# Editing a nanobody against a bacterial CHRD domain-containing protein

Target, a bacterial CHRD domain-containing protein: MKKTLLIAAMLTFGAGQALAAAHFFSADASVNSNGALVVSFDEAGVGNATVLESLTAQGTAVYACINHGGKNPSASNKTTVTGAVRADGTFPATKNGRVRGSLEAGPPDEGNFACPSGQDLIIACVRYTDVLLTDLTNGVSIVPTGTFSRNFFSIPGSCPN

Starting nanobody: EVQLVESGGGLVQPGRSLTLSCAASGFTLTNLWVGWYRQAPGKQRELVAAIQYEFTVYADSVKGRFTISRDNAKNSIYLQMNSLRPEDTALYYCARHGASRGRGAEAVWGQGTQVTVSS

Co-folded model of the target and the binder:
């Protein structure tokens, strides 16, 4: 009879409980001198397990060539590369279920772009979008705040001053 | 109402294959991680595989045997499980990860589908 429908409601109750405890206090982004995205984070509620953290983003880097001893890259000898970047790390929790750490991802590499004899490859600027830090062990994510771009050299139309 | 519904579990012999499916309703799969977790009796729930855009991650115990995929048109994710072993026996859950700051993106979990690998 119709009384058998009550069983279905019980099956959804227990499925979500394990992931609700973990949460990020903060995640702060910067771009280091190599053009890589660095995210530092503070997370709680992870229990005593080691957690797998993943930093993902879309990176755009402008590579250019500069003469040995030169100060300005060639505006006509450059390439723009856009690609996904990722870094993973495992972090042990403290006894209070707290995890602090950092991850470094990118920049996307220059691929087949190469500089002619007498010139050096440099990164002129870099930008990161769709930045996400994820605790894959516990299923929680945060969108970091902070700085997501850095200019090393000016290239009119590509990299601002 | 947001839901994830798993299907495709069952009883199989070691060395065989299964495909798990997870259909999402009430929301669209986004740029958050989605994936498969499993829990054997008396053990903690563990990550099996997850996917975000083109990025995938696998537990070491399943690398080379399991493949996660996503079909955005069908709003679904899949887990192809090859070369199944008795230690793969568990209740398998589909999950979308939640946002830490509570901006309306709470974690979504399915009910689970049982996979039993035995002679």
């Amino acid at each position: 009879m119709k009384k058998t429908l009550l069983i279905a409601a019980m099956l959804t109750f227990g499925a979500g409980q394990a992931l609700a405890a973990a949460h990020f206090f903060s995640a702060d982004a910067s771009v280091n001198s190599n053009g890589a995205l660095v995210v530092s984070f503070d997370e709680a509620g992870v229990g005593n397990a080691t957690v797998l953290e993943s930093l993902t983003a879309q990176g755009t880097a402008v590579y250019a060539c500069i003469n040995h001893g030169g100060k300005n890259p060639s505006a006509s000898n450059k390439t723009t590369v856009t690609g996904a970047v990722r870094a993973d790390g495992t972090f042990p929790a403290t006894k209070n279920g707290r995890v602090r750490g950092s991850l470094e991802a990118g920049p996307p590499d220059e691929g087949n772009f190469a500089c002619p004899s007498g010139q050096d490859l440099i990164i002129a600027c870099v930008r990161y979008t769709d930045v996400l830090l994820t605790d894959l062990t516990n299923g929680v994510s945060i969108v970091p705040t902070g700085t997501f771009s850095r200019n090393f050299f000016s290239i009119p139309g590509s990299c601002p001053n | 109402e947001v839901q994830l519904v798993e299907s495709g579990g069952g009883l199989v012999q070691p060395g065989r294959s299964l495909t798990l499916s997870c259909a999402a309703s009430g929301f669209t799969l986004t740029n958050l991680w989605v994936g498969w977790y499993r829990q054997a009796p008396g053990k903690q729930r563990e990550l099996v595989a997850a996917i975000q855009y083109e990025f995938t991650v696998y537990a070491d115990s399943v690398k080379g045997r399991f493949t996660i995929s996503r079909d955005n048109a069908k709003n679904s994710i899949y887990l192809q499980m090859n070369s199944l072993r008795p230690e793969d026996t568990a209740l398998y859950y589909c999950a979308r990860h939640g946002a830490s700051r509570g901006r309306g993106a709470e974690a979504v979990w399915g009910q689970g589908t049982q996979v039993t690998v035995s002679s």

The nanobody begins against a patch of target strands and loops. Its W33, L47, V57 and H97 gather around target L136, while its F55 lies across target T56, A84, V85 and R86. Its third binding loop, CDR3, forms backbone hydrogen bonds with target G139 and S141.

All structures and binding effects here are computed, not measured. Numbering is sequential along each chain, with no antibody scheme, and residues belong to the binder unless labelled as target. Each variant is built on the template, the best design so far.

## 1. L to Q at position 32

L to Q at position 32 versus the template: predicted to be equivalent. L32 rests against target L132, whereas the polar Q32 finds no lasting partner, so that hydrophobic contact appears dispensable. The template keeps L32.

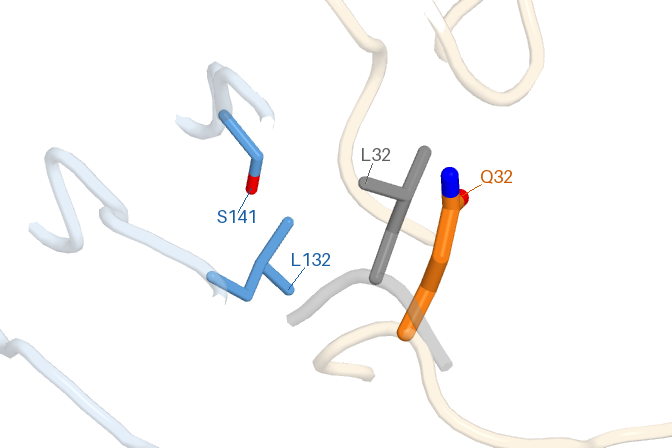
L to Q at position 32, with the old side chain gray, the new one orange, and target L132 and S141 blue. In every panel, a dashed line is a polar contact in that particular model; the discussion ignores those that don't recur across predictions.

## 2. S to L at position 100

S to L at position 100 is predicted to match the template. The pose shifts: the residue leaves target F24, touches target I142 and adds a backbone hydrogen bond to target V143. Gains and losses may cancel, and S100 stays.

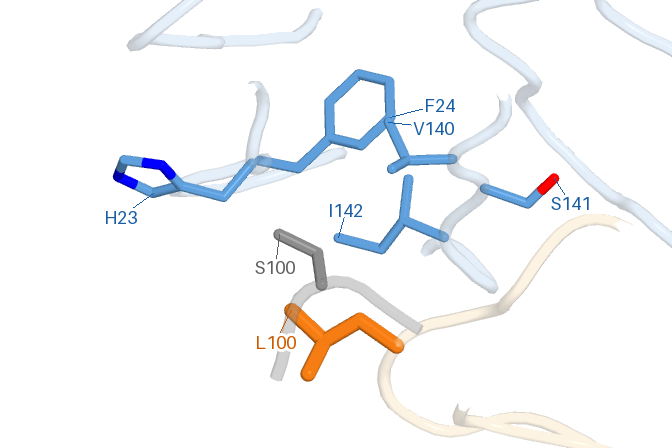
S to L at position 100, with target F24, S141 and I142.

## 3. H to M at position 97, S to E at position 100

The variant with H to M at position 97 and S to E at position 100 is a stronger predicted binder than the template. M97 still touches target L136 and G139 but leaves target T134. E100 keeps serine's hydrogen bonds and leans on target H23.

Flexible, nonpolar methionine may suit the target leucine better than histidine does, though neither edit is tested alone. Both enter the template.

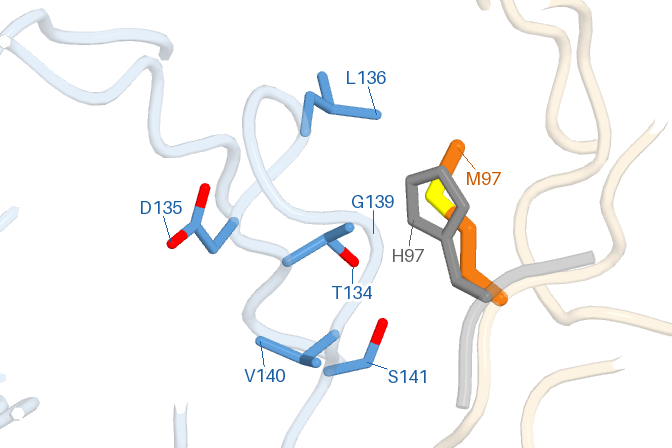
H to M at position 97, with target T134, L136 and G139.

## 4. M to Y at position 97, E to F at position 100

Predicted binding after M to Y at position 97 and E to F at position 100 is greatly reduced. No reliable pose emerges. The rings may be hard to fit where M97 meets target L136 and E100 meets target H23. Both edits are dropped.

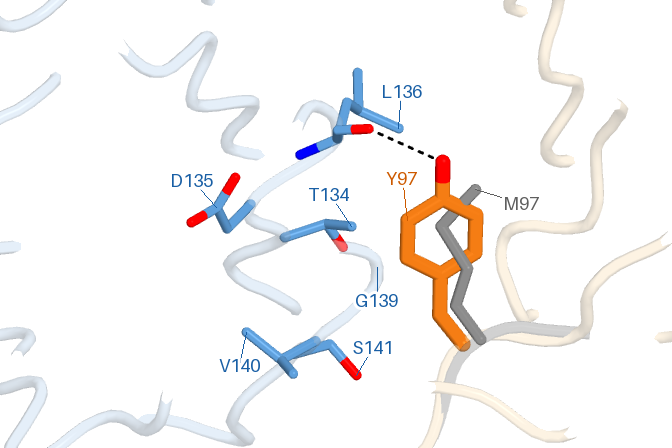
M to Y at position 97, with target L136 and G139.

## 5. A to V at position 50, V to D at position 57

A to V at position 50 with V to D at position 57 is predicted to leave binding about unchanged. V50 reaches target L136, which alanine only grazes, while D57 trades that leucine for a salt bridge with target R86. Repulsion from nearby target D88 may offset the gain. The template stands.

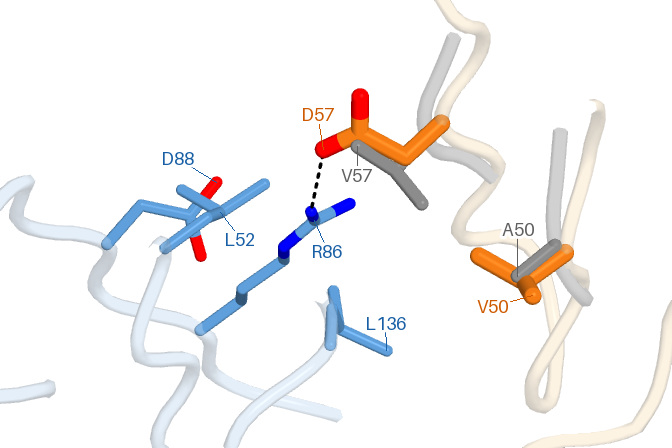
A to V at position 50 and V to D at position 57, with target R86, D88 and L136.

## 6. T to E at position 56

With T to E at position 56, the binder is expected to grip about as well as the template. Binder T56 makes a backbone hydrogen bond to target R86, whereas E56 only brushes it. Opposite charges do not guarantee a salt bridge, and threonine stays.

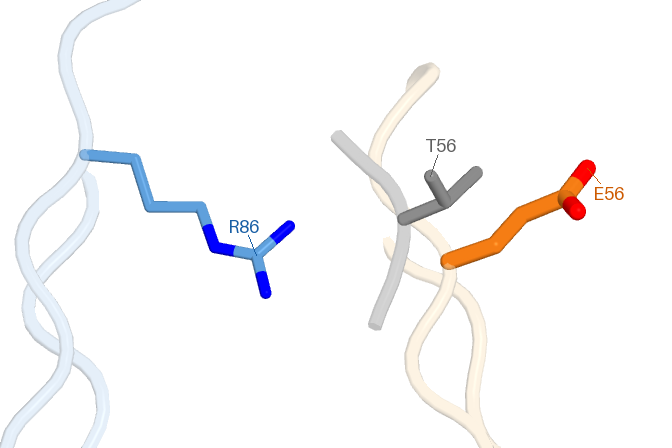
T to E at position 56, with target R86.

## 7. Y to N at position 53, F to W at position 55

Y to N at position 53 plus F to W at position 55 versus the template: computed as equivalent. N53 gives up only a glancing contact with target D130. W55 covers target T56, A84 and R86 as phenylalanine does, adding target V85, so one ring seems to stand in for the other. Neither edit is kept.

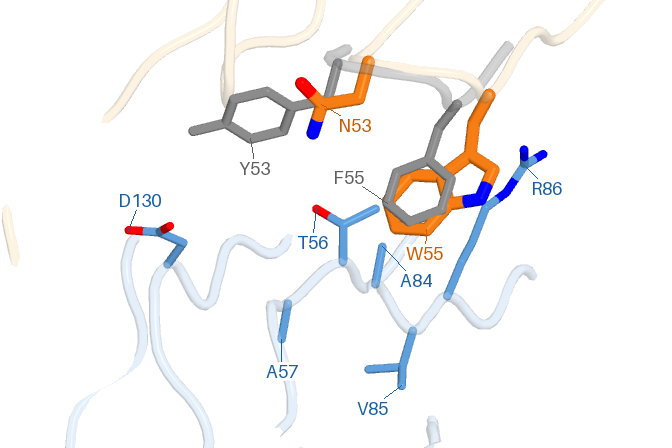
Y to N at position 53 and F to W at position 55, with target A84, R86 and D130.

## 8. L to Y at position 32, T to V at position 56

Together, L to Y at position 32 and T to V at position 56 are predicted to underperform the template. The binder shifts, Y32 loses touch with target L132, and V56 lacks the hydrogen bond to target R86. Similar losses are tolerated separately in variants 1 and 6, so their combination or the shift may be responsible. The template stands.

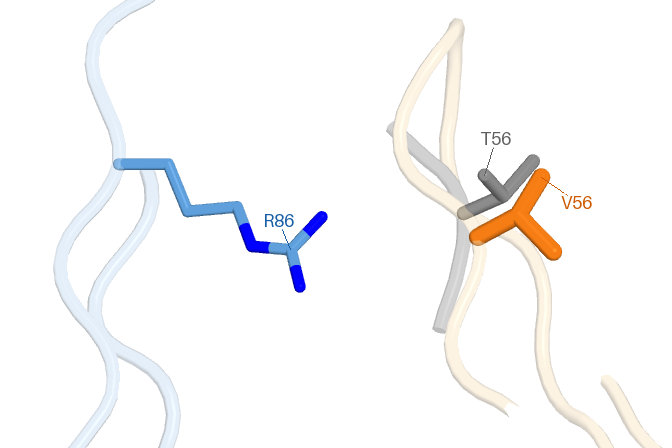
T to V at position 56, with target R86.

## 9. W to A at position 33, E to L at position 100

The variant with W to A at position 33 and E to L at position 100 is a far weaker predicted binder than the template. It has no dependable pose. W33 hydrogen-bonds to target T134 and covers target L136, which tiny alanine probably cannot reach. Since variant 2 tolerates L100, suspicion falls on A33, without proof. Both edits are dropped.

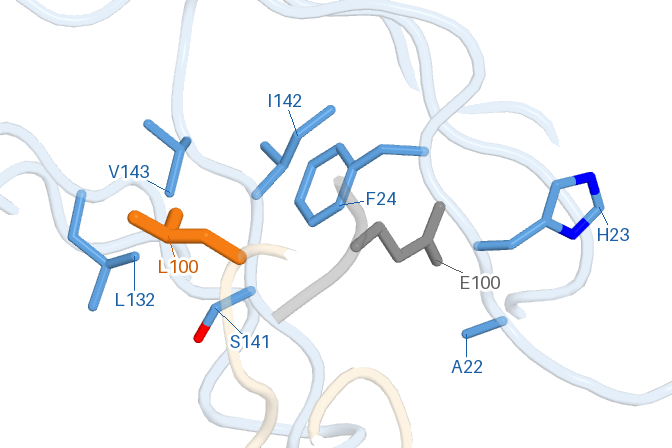
E to L at position 100, laid onto the earlier design's pose, with target H23, F24 and S141.

## 10. F to K at position 55

Modelled binding after F to K at position 55 is reduced. K55 forms a salt bridge with target D88 but gives up target T56 and A84, and the binder moves. An exposed charge pair may be too little compensation for the rearrangement. F55 stays.

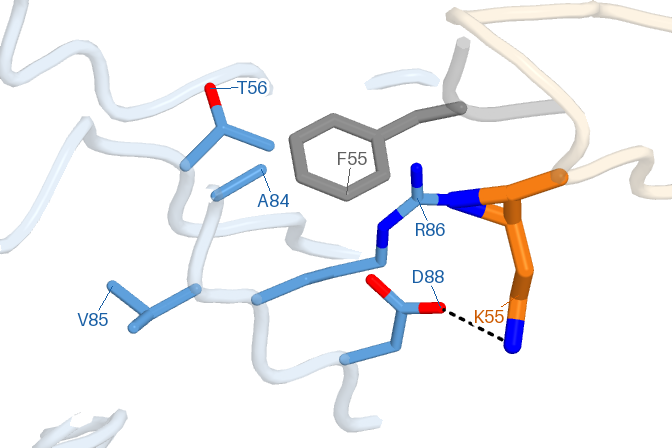
F to K at position 55, with target T56, A84, R86 and D88.

## 11. M to E at position 97, E to Y at position 100

M to E at position 97 with E to Y at position 100 is predicted to weaken binding sharply. There is no trustworthy pose to inspect. Burying a charge where M97 touches target L136 could be costly, as could a ring at position 100, a feature shared with variant 4. The template stands.

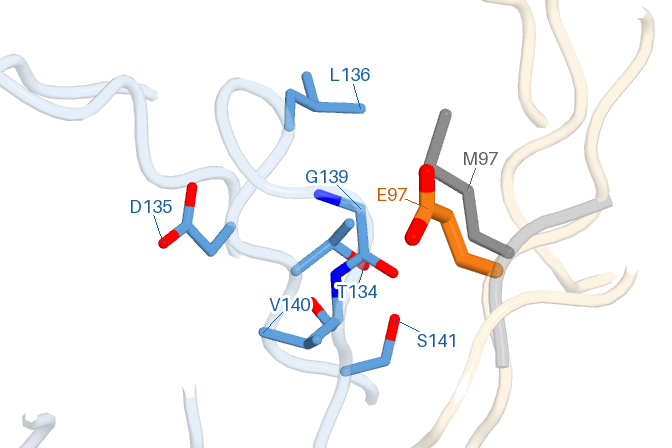
M to E at position 97, with target D135, L136 and G139.

## 12. A to W at position 50

With A to W at position 50, the binder is expected to grip far worse. W50 presses on target L136, which alanine scarcely reaches, but the pose changes and M97 loses that same leucine. There seems to be too little room for tryptophan, and A50 stays.

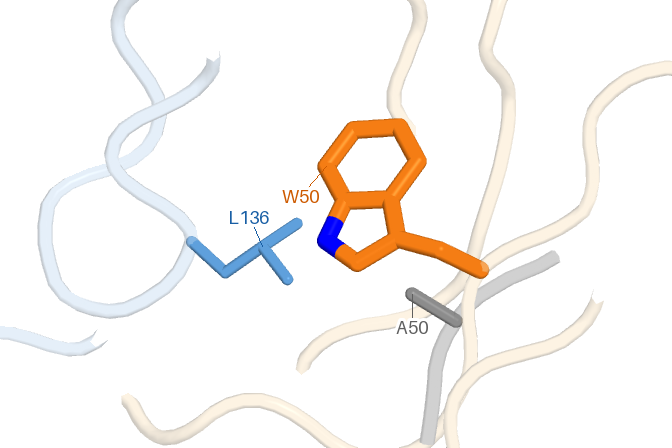
A to W at position 50, with target L136.

## 13. Q to F at position 52

Q to F at position 52 versus the template: predicted to be stronger. F52 gives up glutamine's hydrogen bond to target T56 but still lies against it and also reaches target L132. Elsewhere, E100 and R101 gain contacts with target V140 and T145, respectively.

Covering this partly nonpolar strand surface with a ring is probably worth more than a hydrogen bond that water can replace. F52 joins the template.

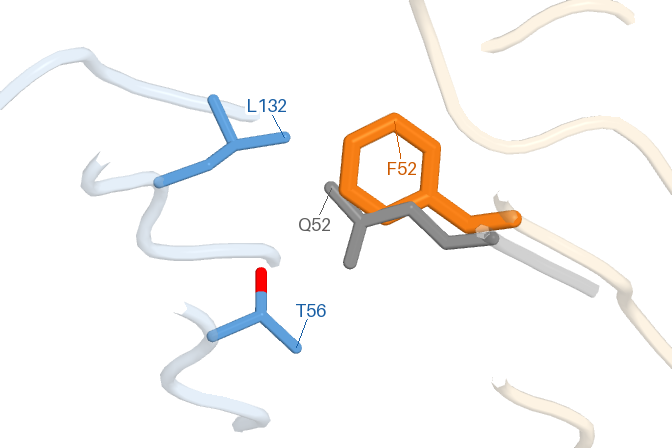
Q to F at position 52, with target T56 and L132.

## 14. W to F at position 33, E to D at position 100

Together, W to F at position 33 and E to D at position 100 are computed to underperform the template. F33 still packs against the target but cannot donate tryptophan's hydrogen bond to target T134. The shorter D100 loses the bonds to target F24 and S141, and in the altered pose F52 leaves target L132. Either edit could be responsible, and neither is kept.

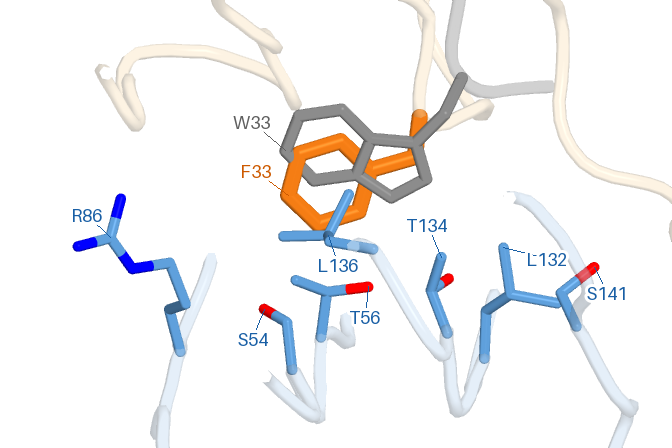
W to F at position 33, with target S54, T56, T134 and L136.

## 15. A to L at position 50, G to L at position 102

The variant with A to L at position 50 and G to L at position 102 is a weaker predicted binder than the template. L50 gains contact with target L136 as L47 loses it, again suggesting crowding. L102 only skims target V143 and may restrict a loop that glycine leaves flexible. The template stands.

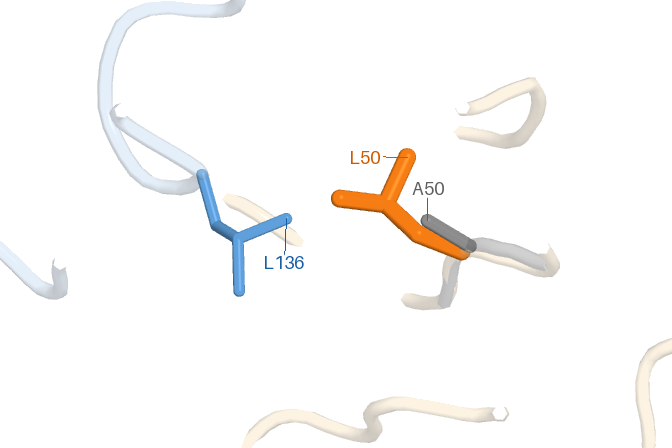
A to L at position 50, with target L136.

## 16. F to L at position 55

Predicted binding after F to L at position 55 is greatly reduced. L55 holds target R86 but loses target T56 and A84. As the binder shifts, hydrogen bonds from W33 to target T134 and from Y37 to target G139 disappear. A chemically mild swap apparently unsettles the wider interface, and it is dropped.

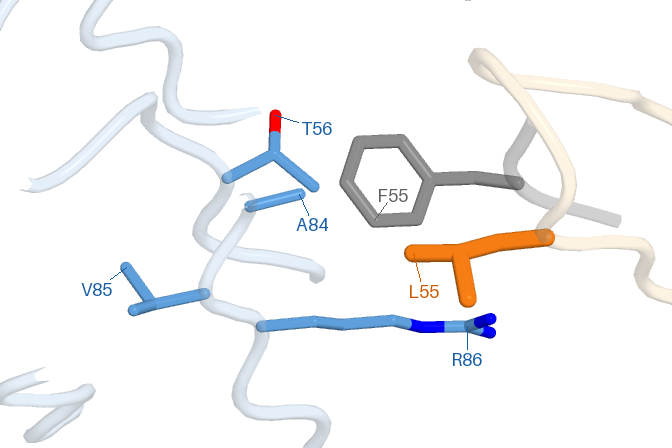
F to L at position 55, with target T56, A84 and R86.

## 17. W to M at position 33, F to D at position 55

W to M at position 33 with F to D at position 55 is predicted to strengthen binding. M33 meets target T56 instead of target T134 and L136, while D55 only grazes the patch that phenylalanine covers. In a new pose, F52 leaves target L132 for target A57, A84 and D130.

The edited residues' own contacts do not explain the gain. The smaller pair may let F52 settle more fully onto the target. Both edits enter the template.

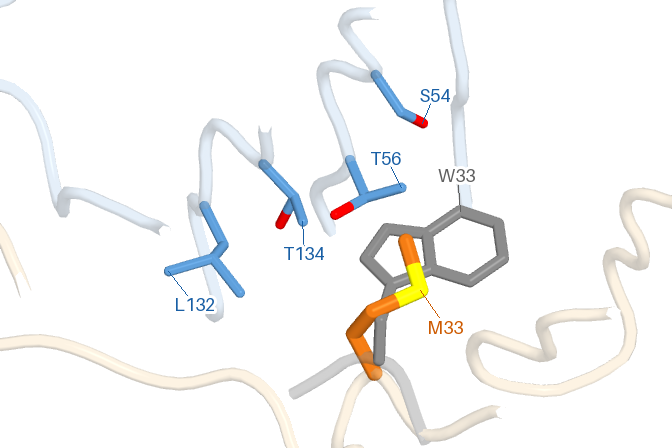
W to M at position 33, with the old binder laid onto the new pose beside target T56, L132 and T134.

## 18. V to W at position 57, A to H at position 105

With V to W at position 57 and A to H at position 105, the binder is expected to grip worse. Where valine touches target R86, W57 also spreads over target S54, T56, D88 and L136. H105 keeps the backbone bond to target S141. However, Y37 stops packing against target L136, and A99 leaves target S141 and I142. These losses may outweigh the added surface, and neither edit is kept.

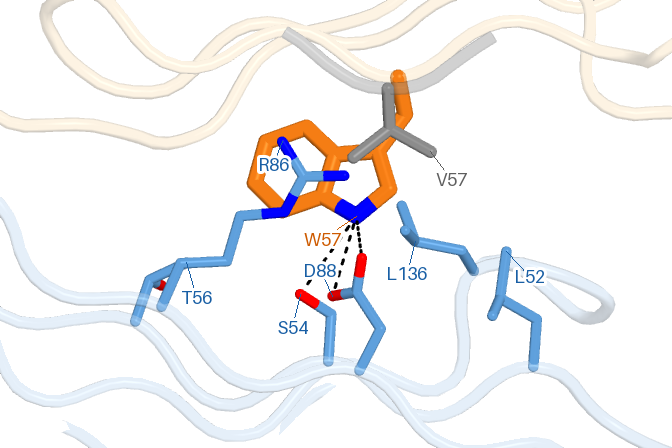
V to W at position 57, with target S54, R86, D88 and L136.

## The resulting design

Variant 17 is the overall best, predicted to bind far better than the start, with a confidently modelled interface. It carries the new residues M33, F52, D55, M97 and E100.

Final nanobody: EVQLVESGGGLVQPGRSLTLSCAASGFTLTNLMVGWYRQAPGKQRELVAAIFYEDTVYADSVKGRFTISRDNAKNSIYLQMNSLRPEDTALYYCARMGAERGRGAEAVWGQGTQVTVSS

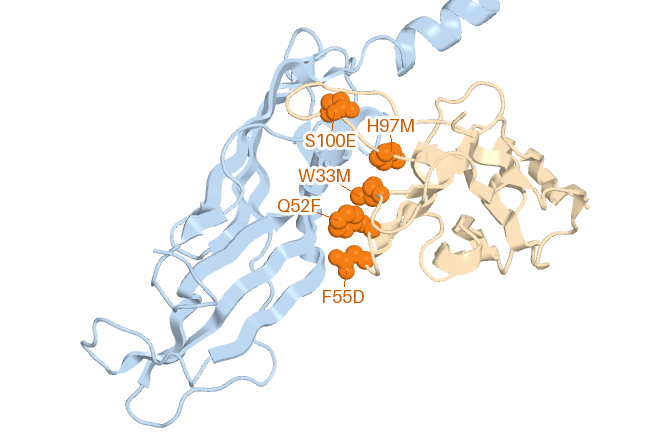
The final complex, with the target pale blue, the binder pale orange, and side chains that differ from the start as orange spheres.

## What this target wants from a binder

The predictions favor an aromatic ring at position 52, the only gain traced to a single edit. F52 and Y53 cover the surface around target A84 and D130, while Y37 and L47 hold target L136. CDR3 positions 100, 102, 105 and 107 bond backbone to backbone along target G139, S141 and V143, and R101 reaches target T145 and F148.

Flexible, nonpolar methionine is favored at positions 33 and 97, each tested only alongside an acidic edit, D55 and E100 respectively. Position 55 seems to depend on its neighbors: beside W33, rings fare better than lysine or leucine, yet aspartate succeeds with M33.

The predictions also favor a small residue at position 50. On the weaker evidence of paired edits, they argue against alanine at 33, tryptophan at 57, tyrosine or glutamate at 97, and rings at 100. An added contact is best judged by what the rest of the interface gives up for it.